The binder covers a varied surface on a peptidase inhibitor I78 family protein from Halomonadaceae: a sheet face bearing acidic side chains, a neighbouring helix, a proline-rich N-terminal stretch and nearby loops. The binder is an antibody Fv. Every structure and binding effect here, however plausible, is computed rather than measured.

Target sequence: MPDSNPPHEPAPKPPQVDESEDACGARHVQDRIGRDYDEALGESIQRESGAATLRVIRPGHAYTMEYRGDRINVHIDEGDTITDIGCG

Starting design: VH: DVQLQQSGAELVRPGASVKLSCKASGYFVTGRYMHWVKQTPVHGLEWIGAILIVKGRTAYSQKFKGKATKTADKSSSTAYMELRSLTSEDSAVYYCTIINYYLGMRVYWGQGTLVTVSS VL: DIVMTQSPKSMSMSVGERVTLSCKASENIGENLSWYQQKPEQSPKLLIYGASNRATGVPDRFTGSGSATDFTLTLSSVQAEDLADYYCGQIIGWPYTFGAGTKLELK

Computed backbone of the complex, before any changes:
């Protein structure tokens, strides 16, 4: 049953950007934010985005910070929930 | 664009409680952590904790366990933080903030809520 | 918790001067350091992330450098609009922690 509040407005769409600014294809997989990460979902994200590589960003781990436009970064929390997806 | 709108200033007495709000608008805001930060002249910026609105998952800095309680209303994309048993040490500006990694890193801050605890 | 130590506490300068701010972490944080600018009665703004990446819209006179435990923010030629408080912060893991800040003031 829906809660007692009125229906929500539709979720805003991702920002529109030039393909060169989103070379990893993150715009295609933004709907995965909020889902639980596993290896199969990671493979789906990489495939559907078209990114050359995929990197999982976990709290408390050190990562190289050089920007790579064709690498897709999947940010997860300690409970393996995807909290952001972007290029870098 | 993400925008964070915080509730107005609070003037409260010691021992009372206050509930602050932060309404988020913009792209996929409920799927990211909303962080709360306290600012005082003495201690500067202090992370209080965070809530993942879509899941209700929370985390707290050890210093603020028992002082702060975070809740959220997913339907309105609003996070709440209740501060209990207020003392003068709780007088501060409180910010909510969201970090976005879509194209590089961006950090969005609310405008801040001033809480003044006075007798 | 990771302690972030900033120096100096304050600095007086003239427009056009080169300014260097220091931030030291109590343990190795790699390049997971951010710099924030805060003007009076405003929220902080991100200047630098990942130790050396300028955030969108940040002028190129701001340069971040360092890794592991020692980090700097350099303004090559300070402008009047740069008068503010500057904070470093680490976001490698929770709890996020910040330095006490450096205040830049006009001579």
């Amino acid at each position: 049953m829906p809660d007692s509040n009125p229906p929500h407005e539709p979720a805003p769409k991702p920002p529109q950007v030039d393909e060169s600014e989103d070379a990893c294809g993150a715009r295609h997989v933004q709907d995965r934010i909020g889902r639980d990460y596993d290896e199969a979902l990671g493979e789906s994200i990489q495939r559907e985005s078209g990114a050359a590589t995929l990197r999982v960003i976990r709290p408390g781990h050190a990562y190289t910070m050089e920007y790579r436009g064709d690498r897709i970064n999947v940010h997860i929390d300690e409970g393996d929930t995807i909290t952001d997806i972007g290029c870098g | 664009d993400v925008q964070l709108q915080q509730s107005g200033a609070e003037l409260v007495r010691p021992g009372a409680s206050v509930k602050l709000s932060c309404k988020a608008s913009g792209y996929f805001v409920t799927g990211r952590y909303m962080h709360w930060v306290k600012q005082t002249p003495v201690h500067g910026l202090e992370w209080i904790g965070a809530i993942l609105i879509v899941k209700g998952r929370t985390a707290y800095s050890q210093k603020f366990k028992g002082k702060a309680t975070k809740t959220a209303d997913k339907s309105s994309s609003t996070a709440y933080m209740e501060l209990r048993s207020l003392t003068s040490e709780d007088s501060a500006v409180y910010y909510c903030t969201i970090i976005n990694y879509y194209l590089g890193m961006r950090v969005y801050w609310g405008q801040g809520t001033l809480v003044t605890v006075s007798s | 918790d990771i302690v972030m130590t900033q120096s100096p506490k304050s600095m007086s300068m003239s427009v056009g001067e080169r300014v260097t701010l220091s931030c030291k972490a109590s343990e190795n944080i790699g390049e997971n350091l951010s710099w924030y600018q805060q003007k009076p009665e405003q929220s902080p703004k991100l200047l630098i992330y990942g130790a050396s990446n300028r955030a969108t819209g940040v002028p190129d006179r701001f340069t971040g450098s360092g890794s592991a435990t020692d980090f700097t923010l350099t303004l090559s030629s300070v402008q009047a609009e740069d008068l503010a408080d500057y904070y470093c912060g680490q976001i490698i893991g929770w709890p996020y922690t910040f330095g006490a800040g450096t205040k830049l003031e006009l001579k």

Numbering runs sequentially along each chain. Binder residues carry VH or VL, and all others belong to the target. Each mutant is compared with the reference, the best design so far.

## VH Y101F and VL W94L

Does VH Y101F with VL W94L make binding stronger or weaker?

Prediction: Neither; about equal.

The pose shifts, but phenylalanine in CDR-H3 keeps tyrosine's contacts with H75 and D84, including the backbone hydrogen bond to D84. The hydroxyl therefore looks dispensable. VL position 94, in CDR-L3, makes no lasting contact either way. Neither change is kept.

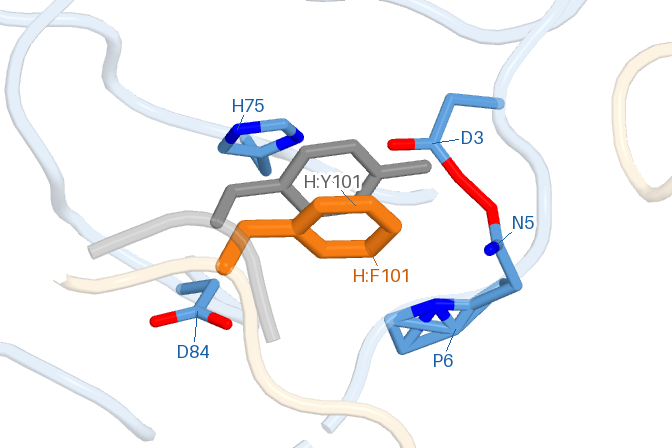
VH Y101F near H75 and D84, with the old side chain gray, the new one orange and target residues blue. Each close-up shows one of several predicted models, with close polar atoms joined by dashes; the text counts only contacts that most of the models share.

## VL G50Y

Is VL G50Y an improvement over the reference?

Prediction: No, it's on par.

Glycine in CDR-L2 has no steady contact, whereas tyrosine reaches M65. Aromatic rings suit methionine, but this contact apparently adds too little, and glycine stays.

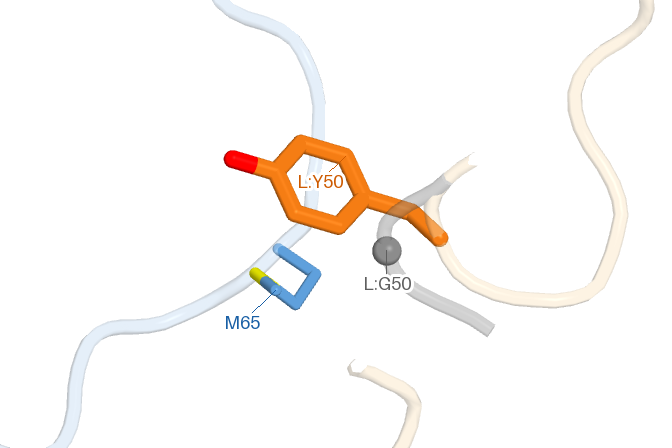
VL G50Y beside M65.

## VH Y33H

Is VH Y33H likely to hurt the interaction?

Prediction: No, it probably stays the same.

In CDR-H1, tyrosine hydrogen-bonds to D77 and lies against D77 and T83. The shorter histidine keeps only the packing with D77. Nearby, VH F28 gains I33 and VH Y27 loses K13. The hydrogen bond seems expendable, but the reference stands.

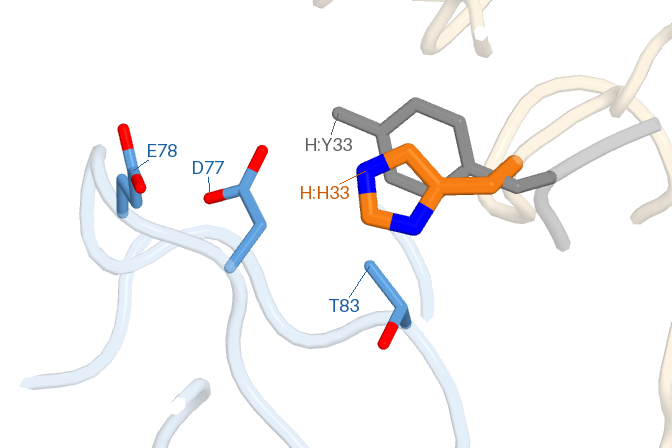
VH Y33H with D77, E78 and T83.

## VL I92V

How does VL I92V rate for binding?

Prediction: Neutral, most likely.

Isoleucine in CDR-L3 has no steady partner here; valine meets G60 and forms a backbone hydrogen bond with it. VL N32 and VL N53 also reach M65, but VL E31 comes close to the like-charged E66, possibly offsetting those gains. Isoleucine stays.

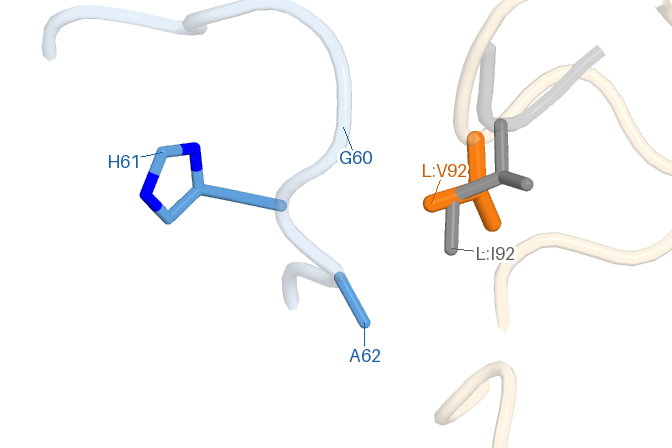
VL I92V by G60, H61 and A62.

## VH R57K and VH Y102R

Is binding preserved, improved or reduced after VH R57K and VH Y102R?

Prediction: Reduced.

Lysine in CDR-H2 retains arginine's salt bridge to D77 and hydrogen bond to T81, losing some packing with D77. In CDR-H3, tyrosine rests against D22, A26, R27 and Q30 and hydrogen-bonds to D22; arginine keeps only Q30. That larger loss is the likelier cause, though the pair cannot establish it. Both changes are dropped.

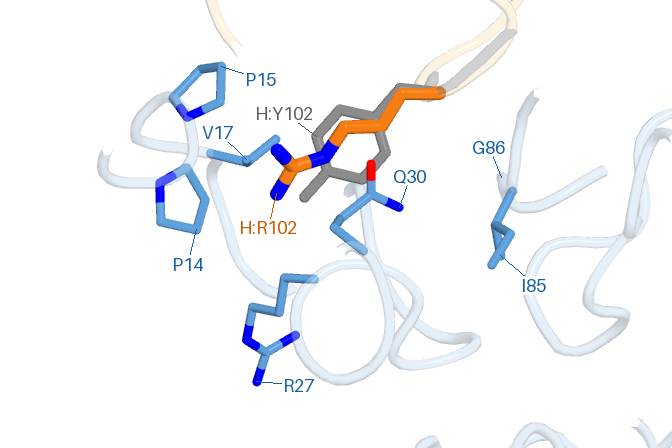
VH Y102R with P14, P15, V17, R27 and Q30.

## VH K55R

Is binding impaired by VH K55R?

Prediction: Not at all; it's enhanced.

Arginine in CDR-H2 keeps lysine's salt bridge to D36 and adds hydrogen bonds to T81 and the G34 backbone, while VH F28 picks up A11. Its broad guanidinium group can serve several partners at once, which may explain its edge over lysine here. This mutant becomes the reference.

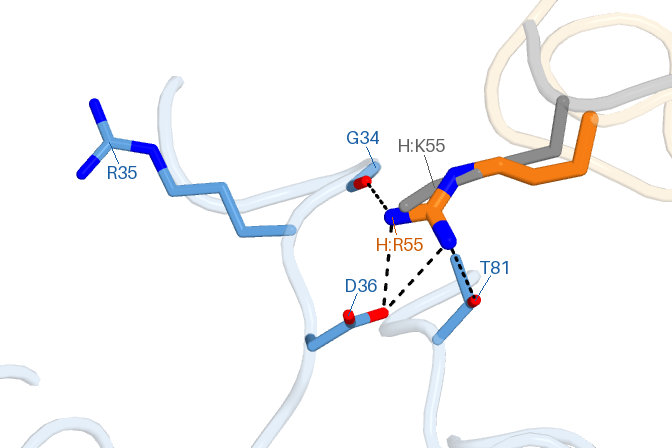
VH K55R among G34, R35, D36 and T81.

## VH Y102R

Does VH Y102R alone make binding stronger or weaker?

Prediction: Much weaker.

Tyrosine's contacts with P14, A26, R27, Q30 and D22 give way to contact with V17 and a backbone hydrogen bond to C87. VH Y27 also loses its hydrogen bond to Q30. A flexible, positive side chain is probably a poor substitute for a flat ring beside a helix that already carries R27. Tyrosine stays.

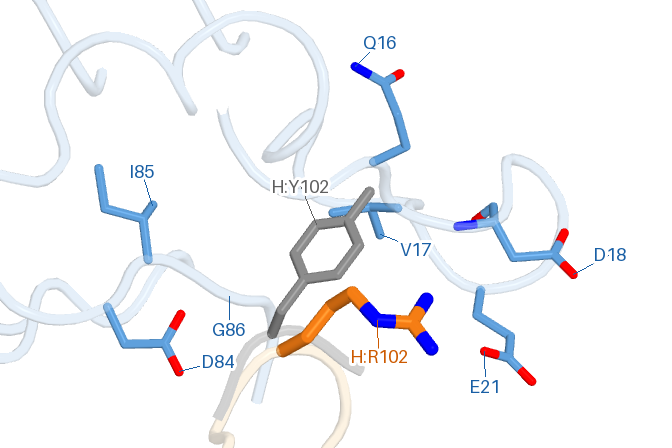
VH Y102R near Q16, V17, D18 and E21.

## VH Y102F

Is VH Y102F an improvement over the reference?

Prediction: No, it's on par.

Phenylalanine gives up the hydrogen bond to D22 and trades P14 for P15, but still covers A26, R27 and Q30. Set beside the arginine result, this suggests that the ring matters more than its hydroxyl. The reference is unchanged.

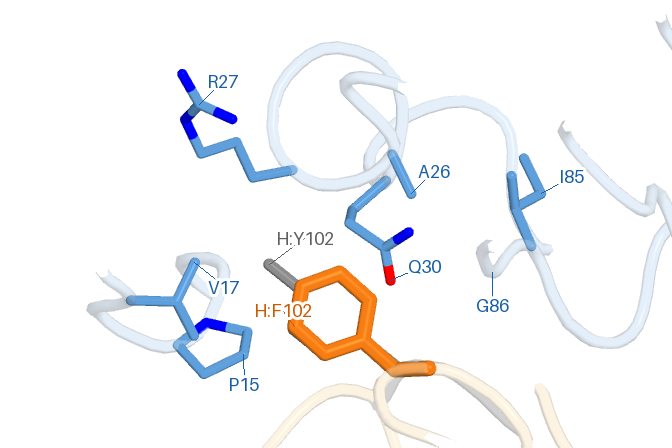
VH Y102F with P15, A26, R27 and Q30.

## VH G31A and VH Y101T

Are VH G31A and VH Y101T likely to hurt the interaction?

Prediction: Yes, and badly.

Glycine in CDR-H1 only brushes I33, I82 and T83; alanine presses against I33. Threonine adds hydrogen bonds to H75 and D84 but loses the ring's packing with D84, and VH Y102 loses its hydrogen bond to D22. The missing ring, crowding by the new methyl, or both could be responsible. Neither change is kept.

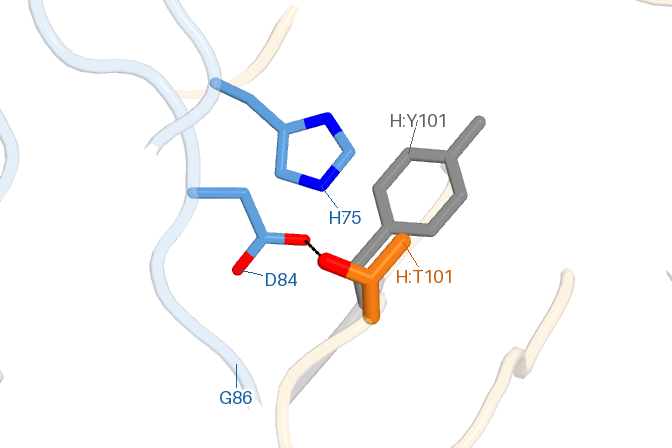
VH Y101T with H75, D84 and G86.

## VH R55L and VH Y102R

How does VH R55L with VH Y102R rate for binding?

Prediction: Very harmful, most likely.

The complex cannot be modelled reliably, so the new contacts are unknown. Leucine cannot make arginine's polar bonds to G34, D36 and T81, but VH Y102R is already very costly alone, so this says little about leucine. The reference stands.

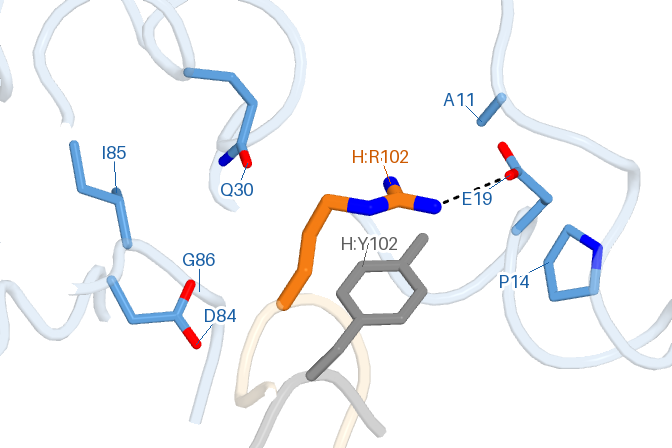
VH Y102R with P14, E19, Q30 and D84.

## VH Y101W

Is binding preserved, improved or reduced after VH Y101W?

Prediction: Improved.

Tryptophan keeps the contacts with H75 and D84, backbone hydrogen bond included, and extends to M65. Next door, VH Y102 gains packing with V17 and D22, while VH F28 loses A11. The larger ring plausibly helps by covering both the sheet and the loop methionine. This mutant becomes the reference.

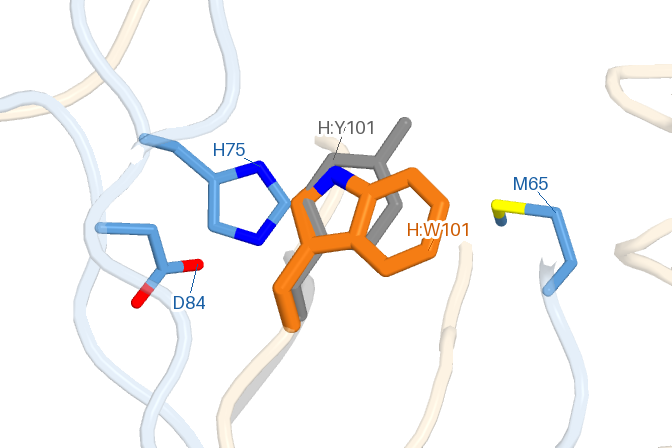
VH Y101W among M65, H75 and D84.

## VH F28M and VH G104I

Is binding impaired by VH F28M with VH G104I?

Prediction: Yes, severely.

Methionine in CDR-H1 keeps phenylalanine's contact with I33 but loses P12. Glycine in CDR-H3 grazes Y67 and C87, whereas isoleucine finds no steady partner. VH Y102 also loses packing with D22, and VH L103 with C87. A branched side chain may distort the loop, though neither change is tested alone. Both are dropped.

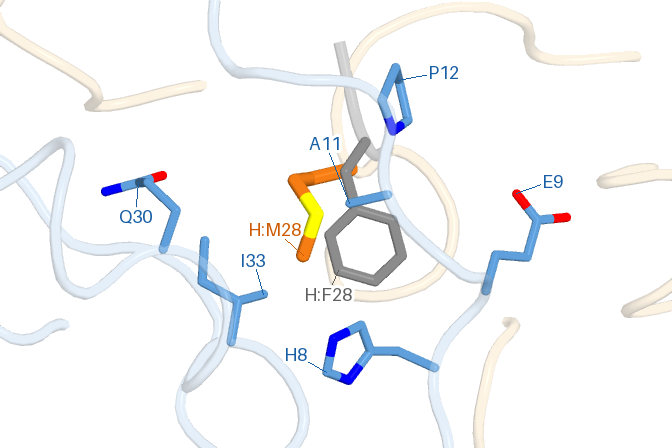
VH F28M near A11, P12, Q30 and I33.

## VH L52N and VL N32Q

Does VH L52N with VL N32Q make binding stronger or weaker?

Prediction: Stronger.

In CDR-H2, asparagine gives up leucine's contact with T81, which VH R55 now leans against. In CDR-L1, the original asparagine only skims the target loop, while the longer glutamine hydrogen-bonds to the H61 and Y63 backbones and nestles against Y63 and M65. VL E31 gains contacts with Y63 and T64, although VH Y27 and VH F28 lose some elsewhere.

Better reach to this loop is a plausible explanation, but the changes are not separated. Both enter the new reference.

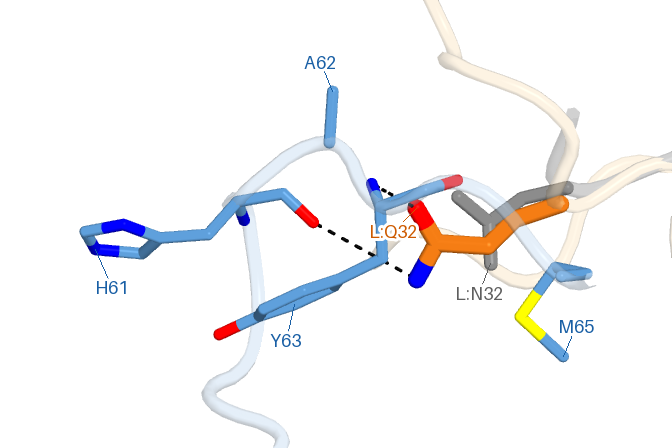
VL N32Q with H61, A62, Y63 and M65.

## VH L103G

Is VH L103G an improvement over the reference?

Prediction: No, it's a big step backward.

Leucine in CDR-H3 sits among V17, E21, D22 and C87; glycine makes only glancing contact with V17 and E21. The hydrogen bonds from VH Y102 to D22 and from VH G104 to C87 also disappear, despite gains elsewhere. Leucine probably both fills this hollow and steadies the loop, and it stays.

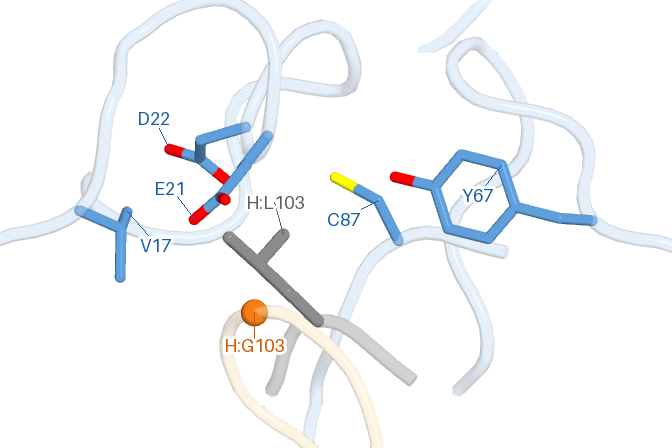
VH L103G with V17, E21, D22 and C87.

## VH R55L and VL I92L

Are VH R55L and VL I92L likely to hurt the interaction?

Prediction: No, it probably stays the same.

At VH position 55, leucine still touches T81 but loses the salt bridge to D36 and the hydrogen bonds to S4, G34 and T81. In CDR-L3, leucine reproduces isoleucine's contacts with G60, H61 and A62. The contacts do not explain the tie, but arginine's polar network appears nonessential in this setting. The reference stands.

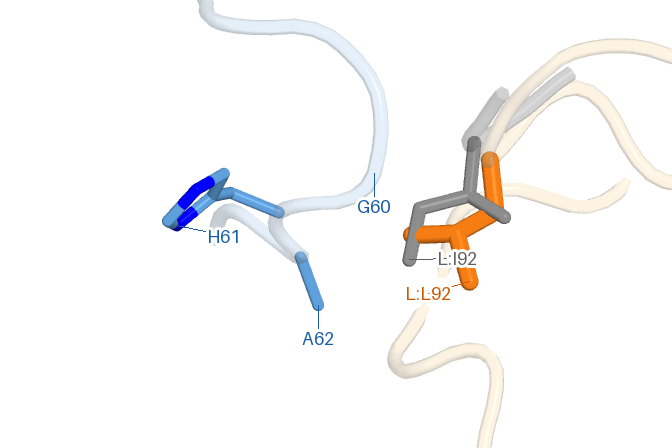
VL I92L by G60, H61 and A62.

## VH R55K and VL I91G

How does VH R55K with VL I91G rate for binding?

Prediction: Harmful, most likely.

Lysine keeps the bonds to D36 and G34 but loses the hydrogen bonds to S4 and T81. VL position 91 has no steady target contact either way, though glycine could loosen CDR-L3. The result fits arginine's earlier edge over lysine, yet the leucine mutant loses more bonds and holds level, so either change may be responsible. Neither is kept.

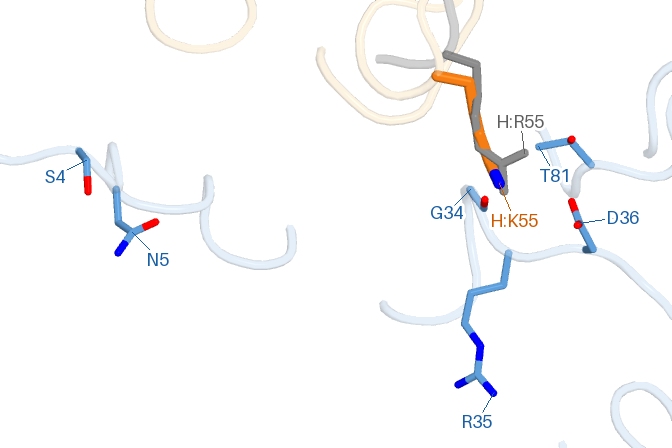
VH R55K with S4, G34, D36 and T81.

## What the target wants

The best design carries VH L52N, VH K55R, VH Y101W and VL N32Q. It is predicted to bind far better than the starting design, with a confidently modelled interface.

Final design: VH: DVQLQQSGAELVRPGASVKLSCKASGYFVTGRYMHWVKQTPVHGLEWIGAINIVRGRTAYSQKFKGKATKTADKSSSTAYMELRSLTSEDSAVYYCTIINWYLGMRVYWGQGTLVTVSS VL: DIVMTQSPKSMSMSVGERVTLSCKASENIGEQLSWYQQKPEQSPKLLIYGASNRATGVPDRFTGSGSATDFTLTLSSVQAEDLADYYCGQIIGWPYTFGAGTKLELK

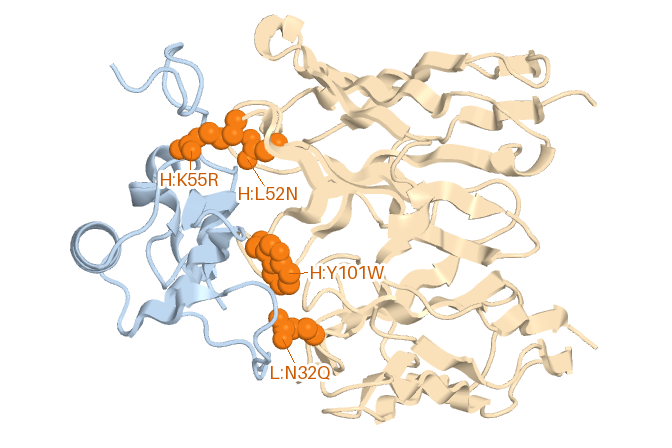
The final complex, with the target pale blue, the binder pale orange and the changed side chains as orange spheres.

The predictions favor a bulky CDR-H3 core: tryptophan at VH 101 across M65, H75 and D84, tyrosine or phenylalanine at VH 102 against the helix, and leucine at VH 103 between V17 and C87.

Around that core, VH R32 and VH R57 pair with D84 and D77, and VH Y27 lies along the proline-rich stretch, though none is tested alone. Arginine is favored over lysine at VH 55, near D36, but a leucine mutant also holds level. VL Q32, favored together with VH N52, reaches the backbone of the H61–M65 loop.

The predictions argue most clearly against arginine at VH 102 and glycine at VH 103. Paired changes also urge caution about shrinking VH 101 or replacing the glycines at VH 31 and VH 104. Extra contacts alone are not enough, and the tyrosine hydroxyls tested appear to matter less than keeping the core well filled.